Antibody Fv design against FAM136A

The target is FAM136A: MAELQQLRVQEAVESMVKSLERENIRKMQGLMFRCSASCCEDSQASMKQVHQCIERCHVPLAQAQALVTSELEKFQDRLARCTMHCNDKAKDSIDAGSKELQVKQQLDSCVTKCVDDHMHLIPTMTKKMKEALLSIGK

The starting Fv, with VH and VL each numbered sequentially, is: VH: QVQLQQWGAGLLKPSETLSLTCAVYGGSLSGQSWSWIRQPPGKGLEWIGEIRLLGFTNYNPSLKSRVTMSVDTSKNQFSLKVSSVTAADTAVYFCARKSLLIRGLEVWGKGTTVTVSS VL: QSVLTQPPSASGTPGQRVSISCSGSSSNDGLKRVWWYQQLPGTAPKLLIFGNKYRPSGVPDRFSGSKSGTSASLAISGLRSEDEADYYCAAKDKGKLVNVFGTGTKVTVL

Predicted complex (target, then binder):
């Protein structure tokens, strides 16, 4: 069922994102807050200067969030293209006269394979994201 | 069979903060992407933003400075806040779930009417 | 700022075919993937088409989607009185990964 495959993908992606947060993002968030607090310690700075200082402190975390968001969107787009191909094959089978039950079973099998293949990619994607996150801020 | 129930204050004065909540039934909040959409009277749909895994947010640039979204996993709820409201924020507000495989807004709340008076 | 332009209205008599266009720009990721939503009077929108042309379970096959370049189209064949609704296309803004709705088309059944 497509609902079961959606749950499998959801759990795998959630696990990956939790790992990235625990190992990389949380540390960057802590650095951002300490940096921001330091901006407030200069009694000679204008209000505008303090706000600009704080904005600069947020840049590394914003870059990290953009990286993770972009990679997740790419992964989900790849998976969606795979399942769209499954729908094309199901349509072809109906047009060729196959019975609806048989076509539904073929579609479910095709979507399951799409999910299996793409979940196989998650460890490599995770490693590349962790490496990229470490290079932010140097 | 996910269902969304939403609520919040329907009448606000200018400069107040709009606050809406959406509760998720028949499914888990975590590991999914959740959206807010609004529709001014007699006008089209406007995407406000979404909250993704682990609280990452993505907002409509035109509203970004005034919008905050959050998640309460213990209550299986997600929320929208819009600060400094004006009459232009009068609309029906919908919460929705983005499908991971179809990538569209497949499950919608029934909407909450918000009116900002003068 | 990206804009998805739709005609404000379209009409037909029962049994006719009605088409609704959705025009984007290069900032809309070339309309690589388009969604269509139906909003019946007084209700929340409902997903009608995903991936340019695919129907979710429960959507009648008289609804079809297509795409050519930066333009997409929703067609309703065999128009019925219950098809009287507002229709919105949607896509992502390439530069900001932000979702954008079209301007909307009111379909009237005469």
């Amino acid at each position: 069922m497509a609902e079961l495959q959606q749950l499998r993908v959801q759990e795998a992606v959630e696990s990956m994102v939790k790992s990235l947060e625990r190992e990389n993002i949380r540390k960057m968030q802590g650095l951002m807050f300490r940096c921001s607090a330091s901006c407030c310690e200069d009694s000679q700075a204008s209000m505008k200067q303090v706000h600009q200082c704080i904005e600069r402190c947020h840049v590394p975390l914003a870059q990290a969030q953009a990286l993770v968001t972009s990679e997740l969107e790419k992964f989900q787009d790849r998976l969606a293209r795979c399942t769209m191909h499954c729908n094309d094959k199901a349509k072809d089978s109906i047009d060729a006269g196959s019975k609806e039950l048989q076509v539904k079973q073929q579609l479910d099998s095709c979507v399951t394979k799409c999910v299996d293949d793409h979940m196989h990619l998650i460890p490599t994607m995770t490693k590349k994201m962790k490496e990229a996150l470490l290079s932010i801020g140097k | 069979q996910v269902q969304l129930q939403q609520w919040g204050a329907g009448l606000l004065k200018p400069s107040e903060t709009l606050s809406l909540t959406c509760a998720v039934y028949g499914g888990s909040l975590s590991g999914q992407s959740w959206s807010w959409i609004r529709q001014p009277p007699g006008k089209g749909l406007e995407w406000i933003g979404e909250i993704r895994l682990l609280g990452f947010t993505n907002y409509n640039p035109s509203l970004k400075s005034r919008v905050t979204m959050s998640v309460d996993t213990s209550k299986n709820q997600f929320s929208l806040k819009v600060s400094s409201v004006t009459a232009a924020d009068t609309a029906v507000y919908f919460c929705a779930r983005k499908s991971l495989l179809i990538r569209g807004l497949e499950v919608w709340g029934k909407g909450t009417t918000v009116t900002v008076s003068s | 700022q990206s804009v998805l332009t739709q005609p404000p209205s379209a009409s037909g008599t029962p049994g006719q075919r009605v088409s609704i266009s959705c025009s984007g720009s290069s900032s809309n990721d070339g309309l690589k993937r388009v969604w269509w939503y139906q909003q019946l009077p007084g209700t929340a929108p409902k997903l009608l088409i995903f991936g340019n042309k695919y129907r979710p379970s429960g959507v009648p096959d008289r609804f079809s989607g297509s795409k050519s370049g930066t333009s997409a189209s929703l067609a309703i064949s065999g128009l019925r009185s219950e098809d009287e609704a507002d229709y919105y296309c949607a896509a992502k803004d390439k530069g900001k990964l932000v979702n954008v709705f079209g301007t909307g088309t009111k379909v009237t059944v005469l």

All structures and effects on binding described here come from computer models of the complex, not from measurements.

The first mutant carries VL Y54V, in CDR-L2. The original tyrosine lies against target Met84, Asn87 and Asp88, and hydrogen bonds to Asp88 and the Met84 backbone. The replacement is predicted to be damaging, so the starting Fv remains the working design. The mutant cannot be placed reliably on the target, but valine probably lacks both the reach and the polar group that this patch accommodates.

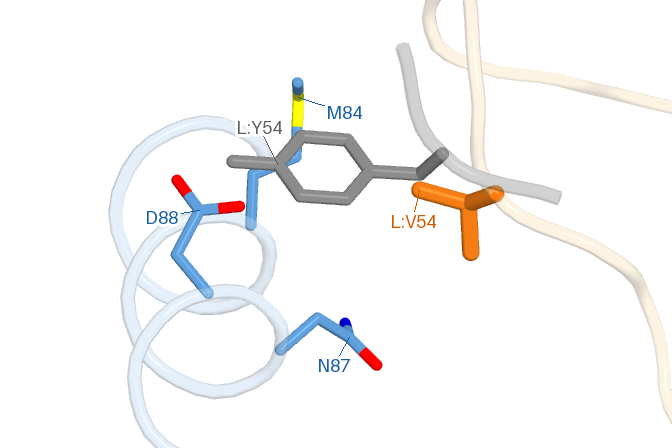
VL Y54V beside target Met84, Asn87 and Asp88, with the old side chain gray, the new one orange and target residues blue. Dashes in these pictures mark polar contacts in a single prediction; the description keeps to bonds found in a majority of the models.

VH F56I changes a CDR-H2 phenylalanine that rests on target Gln65 and Val68. It ranks about the same and is not kept. Isoleucine holds on to target Val68 and trades Gln65 for Thr69, suggesting that a branched hydrophobic side chain can stand in for the ring.

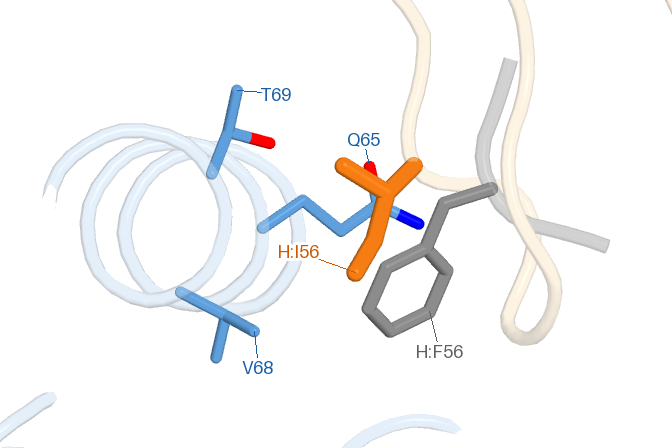
VH F56I with target Gln65, Val68 and Thr69.

The next mutant combines VH L54F and L100I with VL R33G and Y54R. VH Leu54 touches target Val17 and Glu21, VH Leu100 touches Gln6 and Gln10, VL Arg33 pairs with Asp77, and VL Tyr54 covers the Asp88 patch. The set is predicted to be tolerated, without gain, and is dropped. In a shifted pose, VH Phe54 also reaches target Ile25, Gln65 and Val68, VH Ile100 meets Val13, and VL Arg54 hydrogen bonds to Thr83. The added packing may be offset by the loss of the VL Arg33 salt bridge and of CDR-H1 hydrogen bonds to target Gln10.

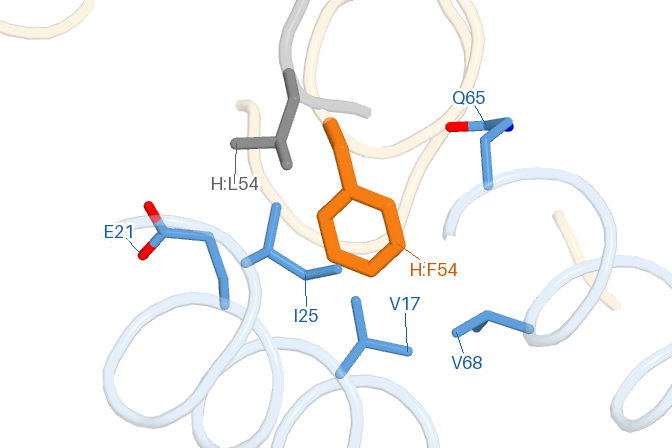
VH L54F near target Val17, Glu21, Ile25, Gln65 and Val68, with the old binder laid onto the new pose.

VH L101N and R103K come together with VL K53R and K92R. VH Leu101 sits against target Gln5, Gln6 and Leu79. The others form salt bridges: VH Arg103 to target Glu73 and Asp77, VL Lys53 to Asp88, and VL Lys92 to Glu73. The calculation strongly disfavors this mutant, and it is discarded. No dependable pose emerges. Every charge is preserved, so lost hydrophobic packing or altered salt bridge geometry may be responsible.

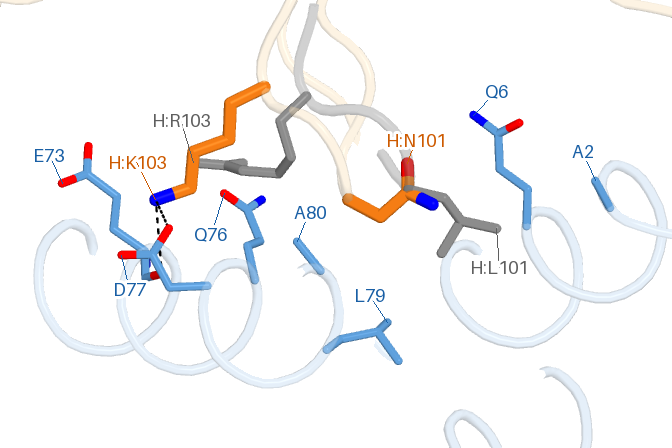
VH L101N and R103K among target residues including Gln6, Glu73, Asp77 and Leu79.

Another mutant joins VH R52N, L53Y and L54I to VL G51N. VH Arg52 pairs with target Glu73, the two leucines cover target Val13, Val17 and Glu21, and VL Gly51 grazes Met84. It ranks level with the working design, which stays. VH Tyr53 adds target Leu72 and VL Asn51 settles against Met84, whereas VH Asn52 only brushes Thr69 and VH Ile54 keeps just Val17. The new packing plausibly balances the lost salt bridge.

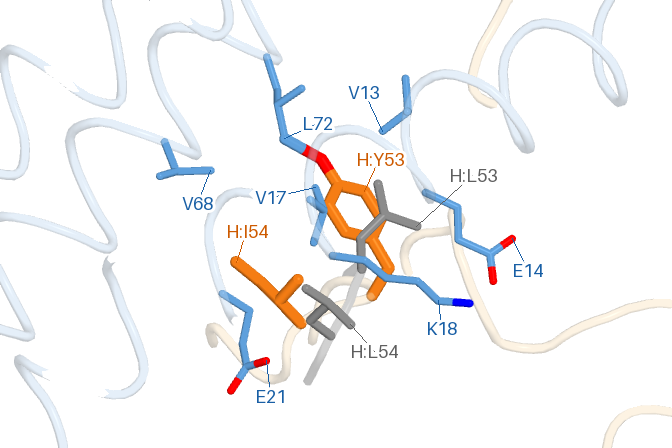
VH L53Y and L54I among target residues including Val13, Val17, Glu21 and Leu72.

VH L101N is now made alone, removing the CDR-H3 leucine from target Gln5, Gln6 and Leu79. It underperforms in silico and is set aside. The pose is again uncertain, but a polar amide is likely a poor partner for target Leu79. This replacement could account for part of the larger drop seen when it was combined with others.

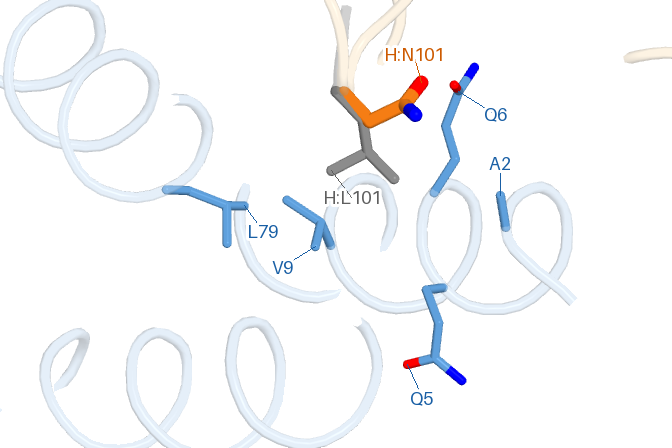
VH L101N, laid onto the earlier design's pose, with target Ala2, Gln5, Gln6, Val9 and Leu79.

VH S99Y replaces a serine that hydrogen bonds to target Gln6. The calculation is indifferent, and serine stays. Tyrosine leans against the same glutamine, apparently exchanging a polar contact for packing of similar worth.

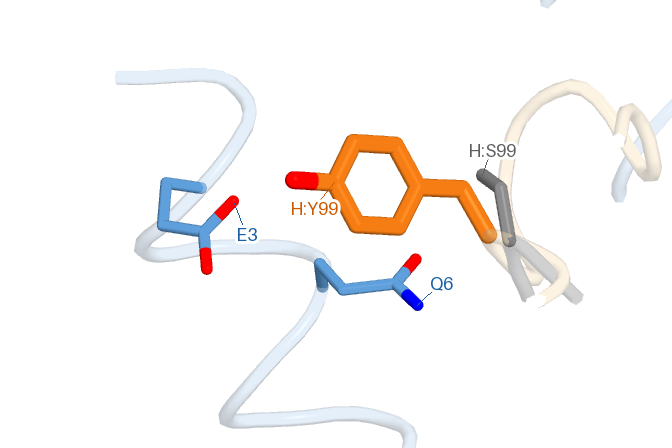
VH S99Y with target Glu3 and Gln6.

In CDR-H1, VH S30G removes the side chain of a serine whose backbone hydrogen bonds to target Gln10. The mutant ranks far better and becomes the working design. Glycine keeps that bond, VH Ser28 gains one to target Gln10, and VH Arg52 and Leu100 both pick up target Gln76. VH Leu53 leaves target Val13, and VL Tyr54 loses its bond to the Met84 backbone. Glycine allows backbone angles that other residues resist, so it may let the loop settle more comfortably against the helix.

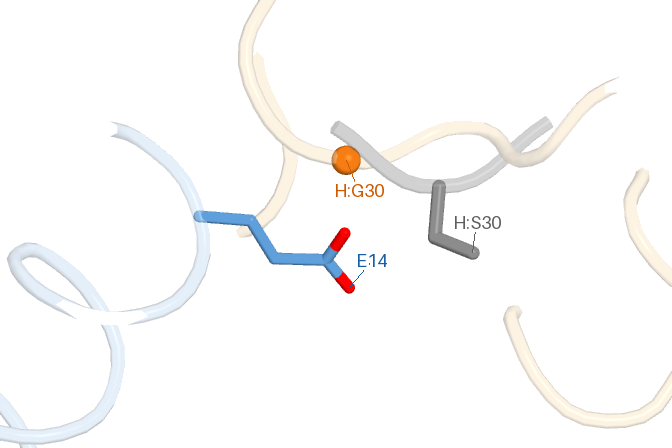
VH S30G with target Glu14.

On this background, VH R97Q and L100Y are combined with VL R33G and Y54I. VH Arg97 pairs with target Glu3, and VH Leu100 nestles among Gln6, Val9, Gln10 and Gln76. VL Arg33 now lies by target Met84 and Arg81, while VL Tyr54 bonds to Asp88. The combination is disfavored by the calculation and dropped. VH Tyr100 adds target Leu79, but VH Gln97 and VL Gly33 make no lasting contact, VL Ile54 packs without a hydrogen bond, and VH Ser28 and Gly30 release target Gln10. Any of these losses could contribute.

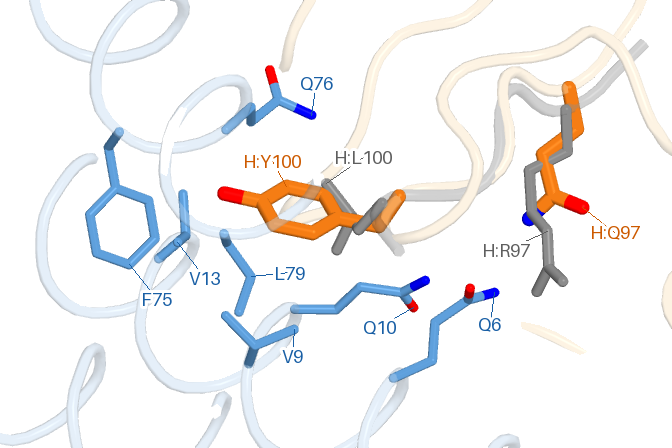
VH L100Y and R97Q among target residues including Gln6, Val9, Gln10, Gln76 and Leu79.

VH L100Y alone replaces the leucine lodged among target Gln6, Val9, Gln10 and Gln76. It ranks worse, so leucine is retained. Tyrosine preserves those contacts and extends to target Phe75 and Leu79, yet VH Ser28 and Gly30 again lose their hydrogen bonds to Gln10. In this setting the larger ring seems to gain its packing at the expense of CDR-H1.

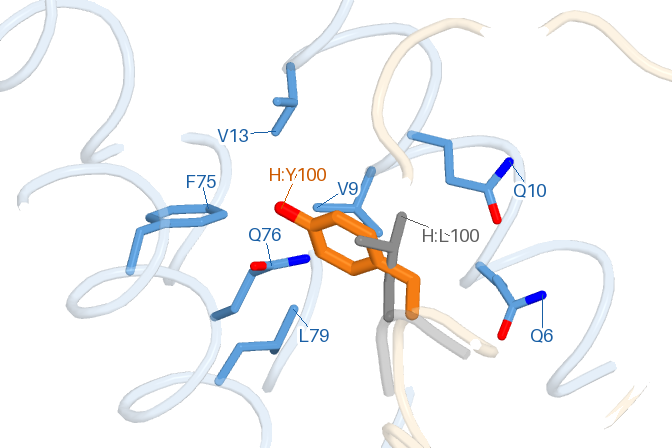
VH L100Y with target Gln6, Val9, Gln10, Val13, Phe75, Gln76 and Leu79.

The following mutant has VH L53P, L54F and L100Y, plus VL G51F. At this stage VH Leu53 touches target Glu14 and Lys18, VH Leu54 touches Val17 and Glu21, VH Leu100 sits by Gln6 and Gln10, and VL Gly51 scarcely reaches Met84. The set is predicted to be advantageous and becomes the working design.

VH Pro53 now meets target Leu72, VH Phe54 enters a hydrophobic patch of Val17, Leu20, Ile25, Val68 and Met129, and VL Phe51 covers Ala80 and Met84. VH Tyr100 reaches target Val13 instead of Phe75 and Leu79. The CDR-H1 backbone bonds to target Gln10 survive, although the side-chain bonds from VH Ser28 and Gln32 do not. Broader nonpolar contact is a likely reason for the gain, but no single replacement can be credited.

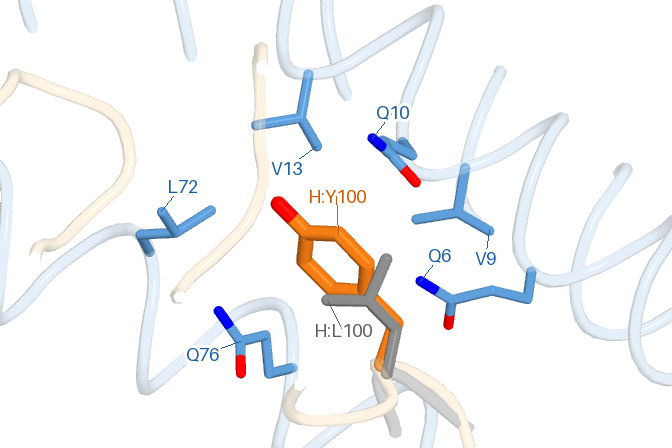
VH L100Y with target Gln6, Val9, Gln10, Val13, Leu72 and Gln76.

VH G31W, R97T and L101M are next made with VL F50H. VH Gly31 skims target Gln10, Val13 and Glu14, VH Arg97 pairs with Glu3, VH Leu101 touches Gln5, Gln6 and Leu79, and the framework residue VL Phe50 grazes Asn87. The mutant underperforms badly in silico and is rejected. VH Trp31 finds target Val13, Val17, Leu72 and Gln76, and VH Met101 touches Gln6, Leu79 and Thr83, but VH Thr97 and VL His50 have no stable partner. Losing the salt bridge, along with CDR-H1 hydrogen bonds to target Gln6 and Gln10, probably outweighs the new packing.

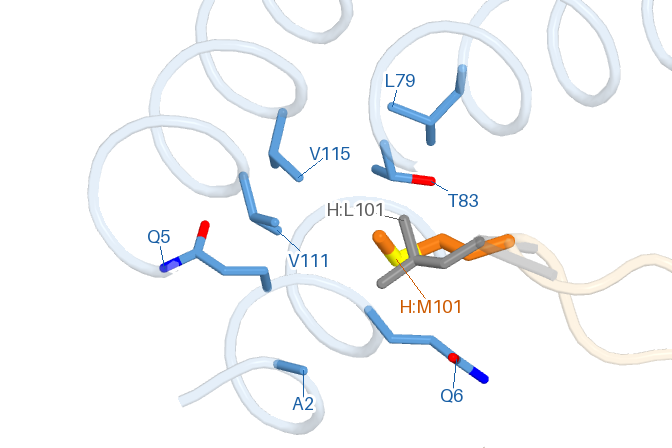
VH L101M among target residues including Gln5, Gln6, Leu79 and Thr83.

VL Y54H alters the tyrosine that lies on target Met84, Asn87 and Asp88. It is predicted to be tolerated, with no advantage, and is not adopted. Histidine gives up target Met84 but keeps Asn87 and the hydrogen bond to Asp88. A ring with a hydrogen bond donor may supply what valine could not.

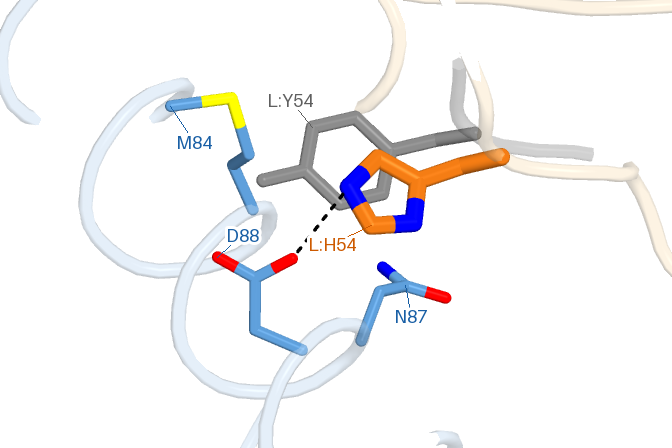
VL Y54H with target Met84, Asn87 and Asp88.

VH S99N changes a serine that by now only brushes target Gln6. The ranking is essentially unchanged, and serine remains. Asparagine makes equally little contact, which suggests that this position contributes little.

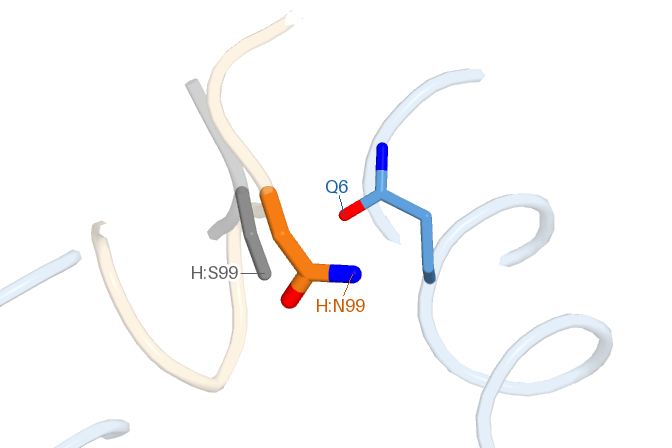
VH S99N with target Gln6.

VH R52N is then made by itself. In the working design this arginine no longer pairs with target Glu73 and only just reaches Thr69. The mutant outperforms in silico and is carried forward. Asparagine hydrogen bonds to target Thr69, and VH Ser28 and Gln32 regain their bonds to Gln10, although VH Glu50 comes close to the like-charged Glu73. The short amide seems to suit this pose. In the earlier, neutral combination, the same replacement cost a salt bridge and made no such bond.

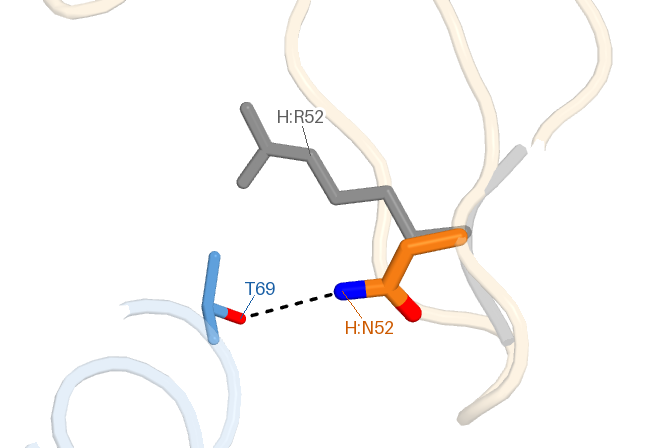
VH R52N with target Thr69.

A further mutant carries VH S28H, G31L, Q32N and L101F. VH Ser28 bonds to target Gln10, VH Gln32 bonds to Gln6 and Gln10, VH Gly31 skims the same helix, and VH Leu101 touches Ala2, Gln5 and Leu79. These replacements are predicted to be severely damaging and are not kept. The model gives no trustworthy placement from which to read contacts. Crowding of CDR-H1 is plausible, since both mutants that enlarge VH Gly31 fall sharply, but both also change VH Leu101 and other positions.

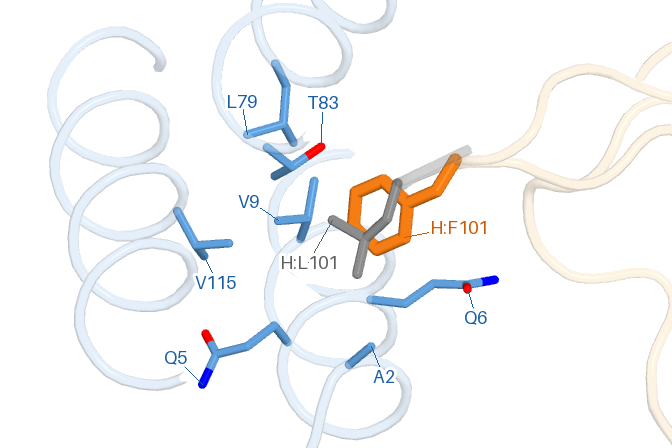
VH L101F among target residues including Ala2, Gln5, Val9 and Leu79.

VH L29H and R103T are combined with VL R33N and K92R. VH Leu29 grazes target Gln10, VH Arg103 pairs with Glu73 and Asp77, VL Arg33 pairs with Asp77 while lying near Arg81, and VL Lys92 pairs with Glu73. The mutant ranks on a par with the working design and is not adopted. VH His29 and VL Asn33 have no steady partner, VH Thr103 touches target Gln76, and VL Arg92 keeps the Glu73 bridge. A new bridge from VL Lys94 to target Asp77, and less repulsion from Arg81, may compensate for those lost.

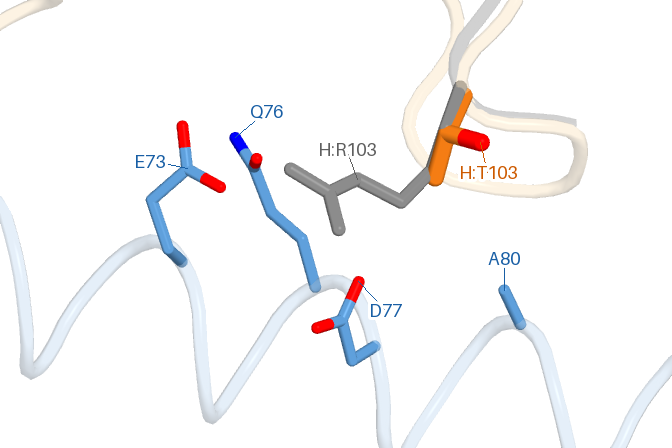
VH R103T with target Glu73, Gln76, Asp77 and Ala80.

The best design overall carries VH S30G, R52N, L53P, L54F and L100Y with VL G51F. It ranks far better than the starting Fv, and its interface is predicted with confidence.

Its sequence is: VH: QVQLQQWGAGLLKPSETLSLTCAVYGGSLGGQSWSWIRQPPGKGLEWIGEINPFGFTNYNPSLKSRVTMSVDTSKNQFSLKVSSVTAADTAVYFCARKSYLIRGLEVWGKGTTVTVSS VL: QSVLTQPPSASGTPGQRVSISCSGSSSNDGLKRVWWYQQLPGTAPKLLIFFNKYRPSGVPDRFSGSKSGTSASLAISGLRSEDEADYYCAAKDKGKLVNVFGTGTKVTVL

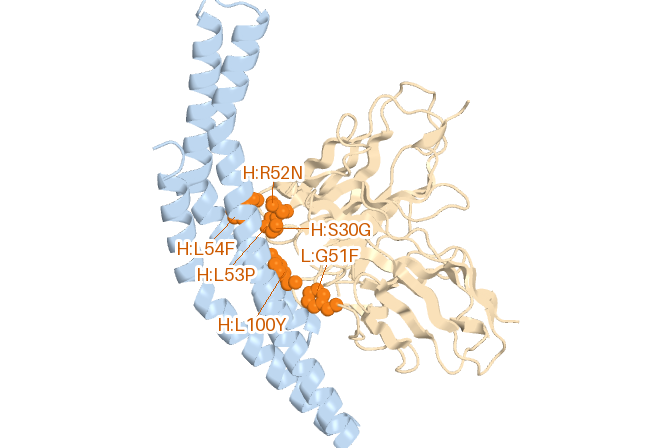
The final complex, with the target pale blue, the binder pale orange and side chains that differ from the start as orange spheres.

Against FAM136A, the predictions favor a compact CDR-H1 that hydrogen bonds to target Gln6 and Gln10, using serine at VH 28, glycine at VH 30 and glutamine at VH 32. They also favor nonpolar side chains on the hydrophobic faces of the helices: VH Pro53 on target Val13 and Leu72, VH Phe54 and Phe56 around Ile25 and Val68, VH Leu101 on Leu79, and VL Phe51 on Ala80 and Met84. VH Pro53, Phe54 and Tyr100 and VL Phe51 are supported only as a group, and the tyrosine is disfavored alone.

Among polar contacts, the models prefer a short amide at VH 52 for target Thr69 and a hydrogen-bonding ring at VL 54 for target Asp88. Basic side chains face the target's acids, with VH Arg97 at Glu3 and VH Arg103, VL Arg33 and VL Lys92 around Glu73 and Asp77, where the source of the charge appears able to vary. The predictions argue against asparagine at VH 101, valine at VL 54 and, less certainly, bulk at VH 31. They also discourage extra packing that costs the CDR-H1 backbone its hydrogen bonds to target Gln10.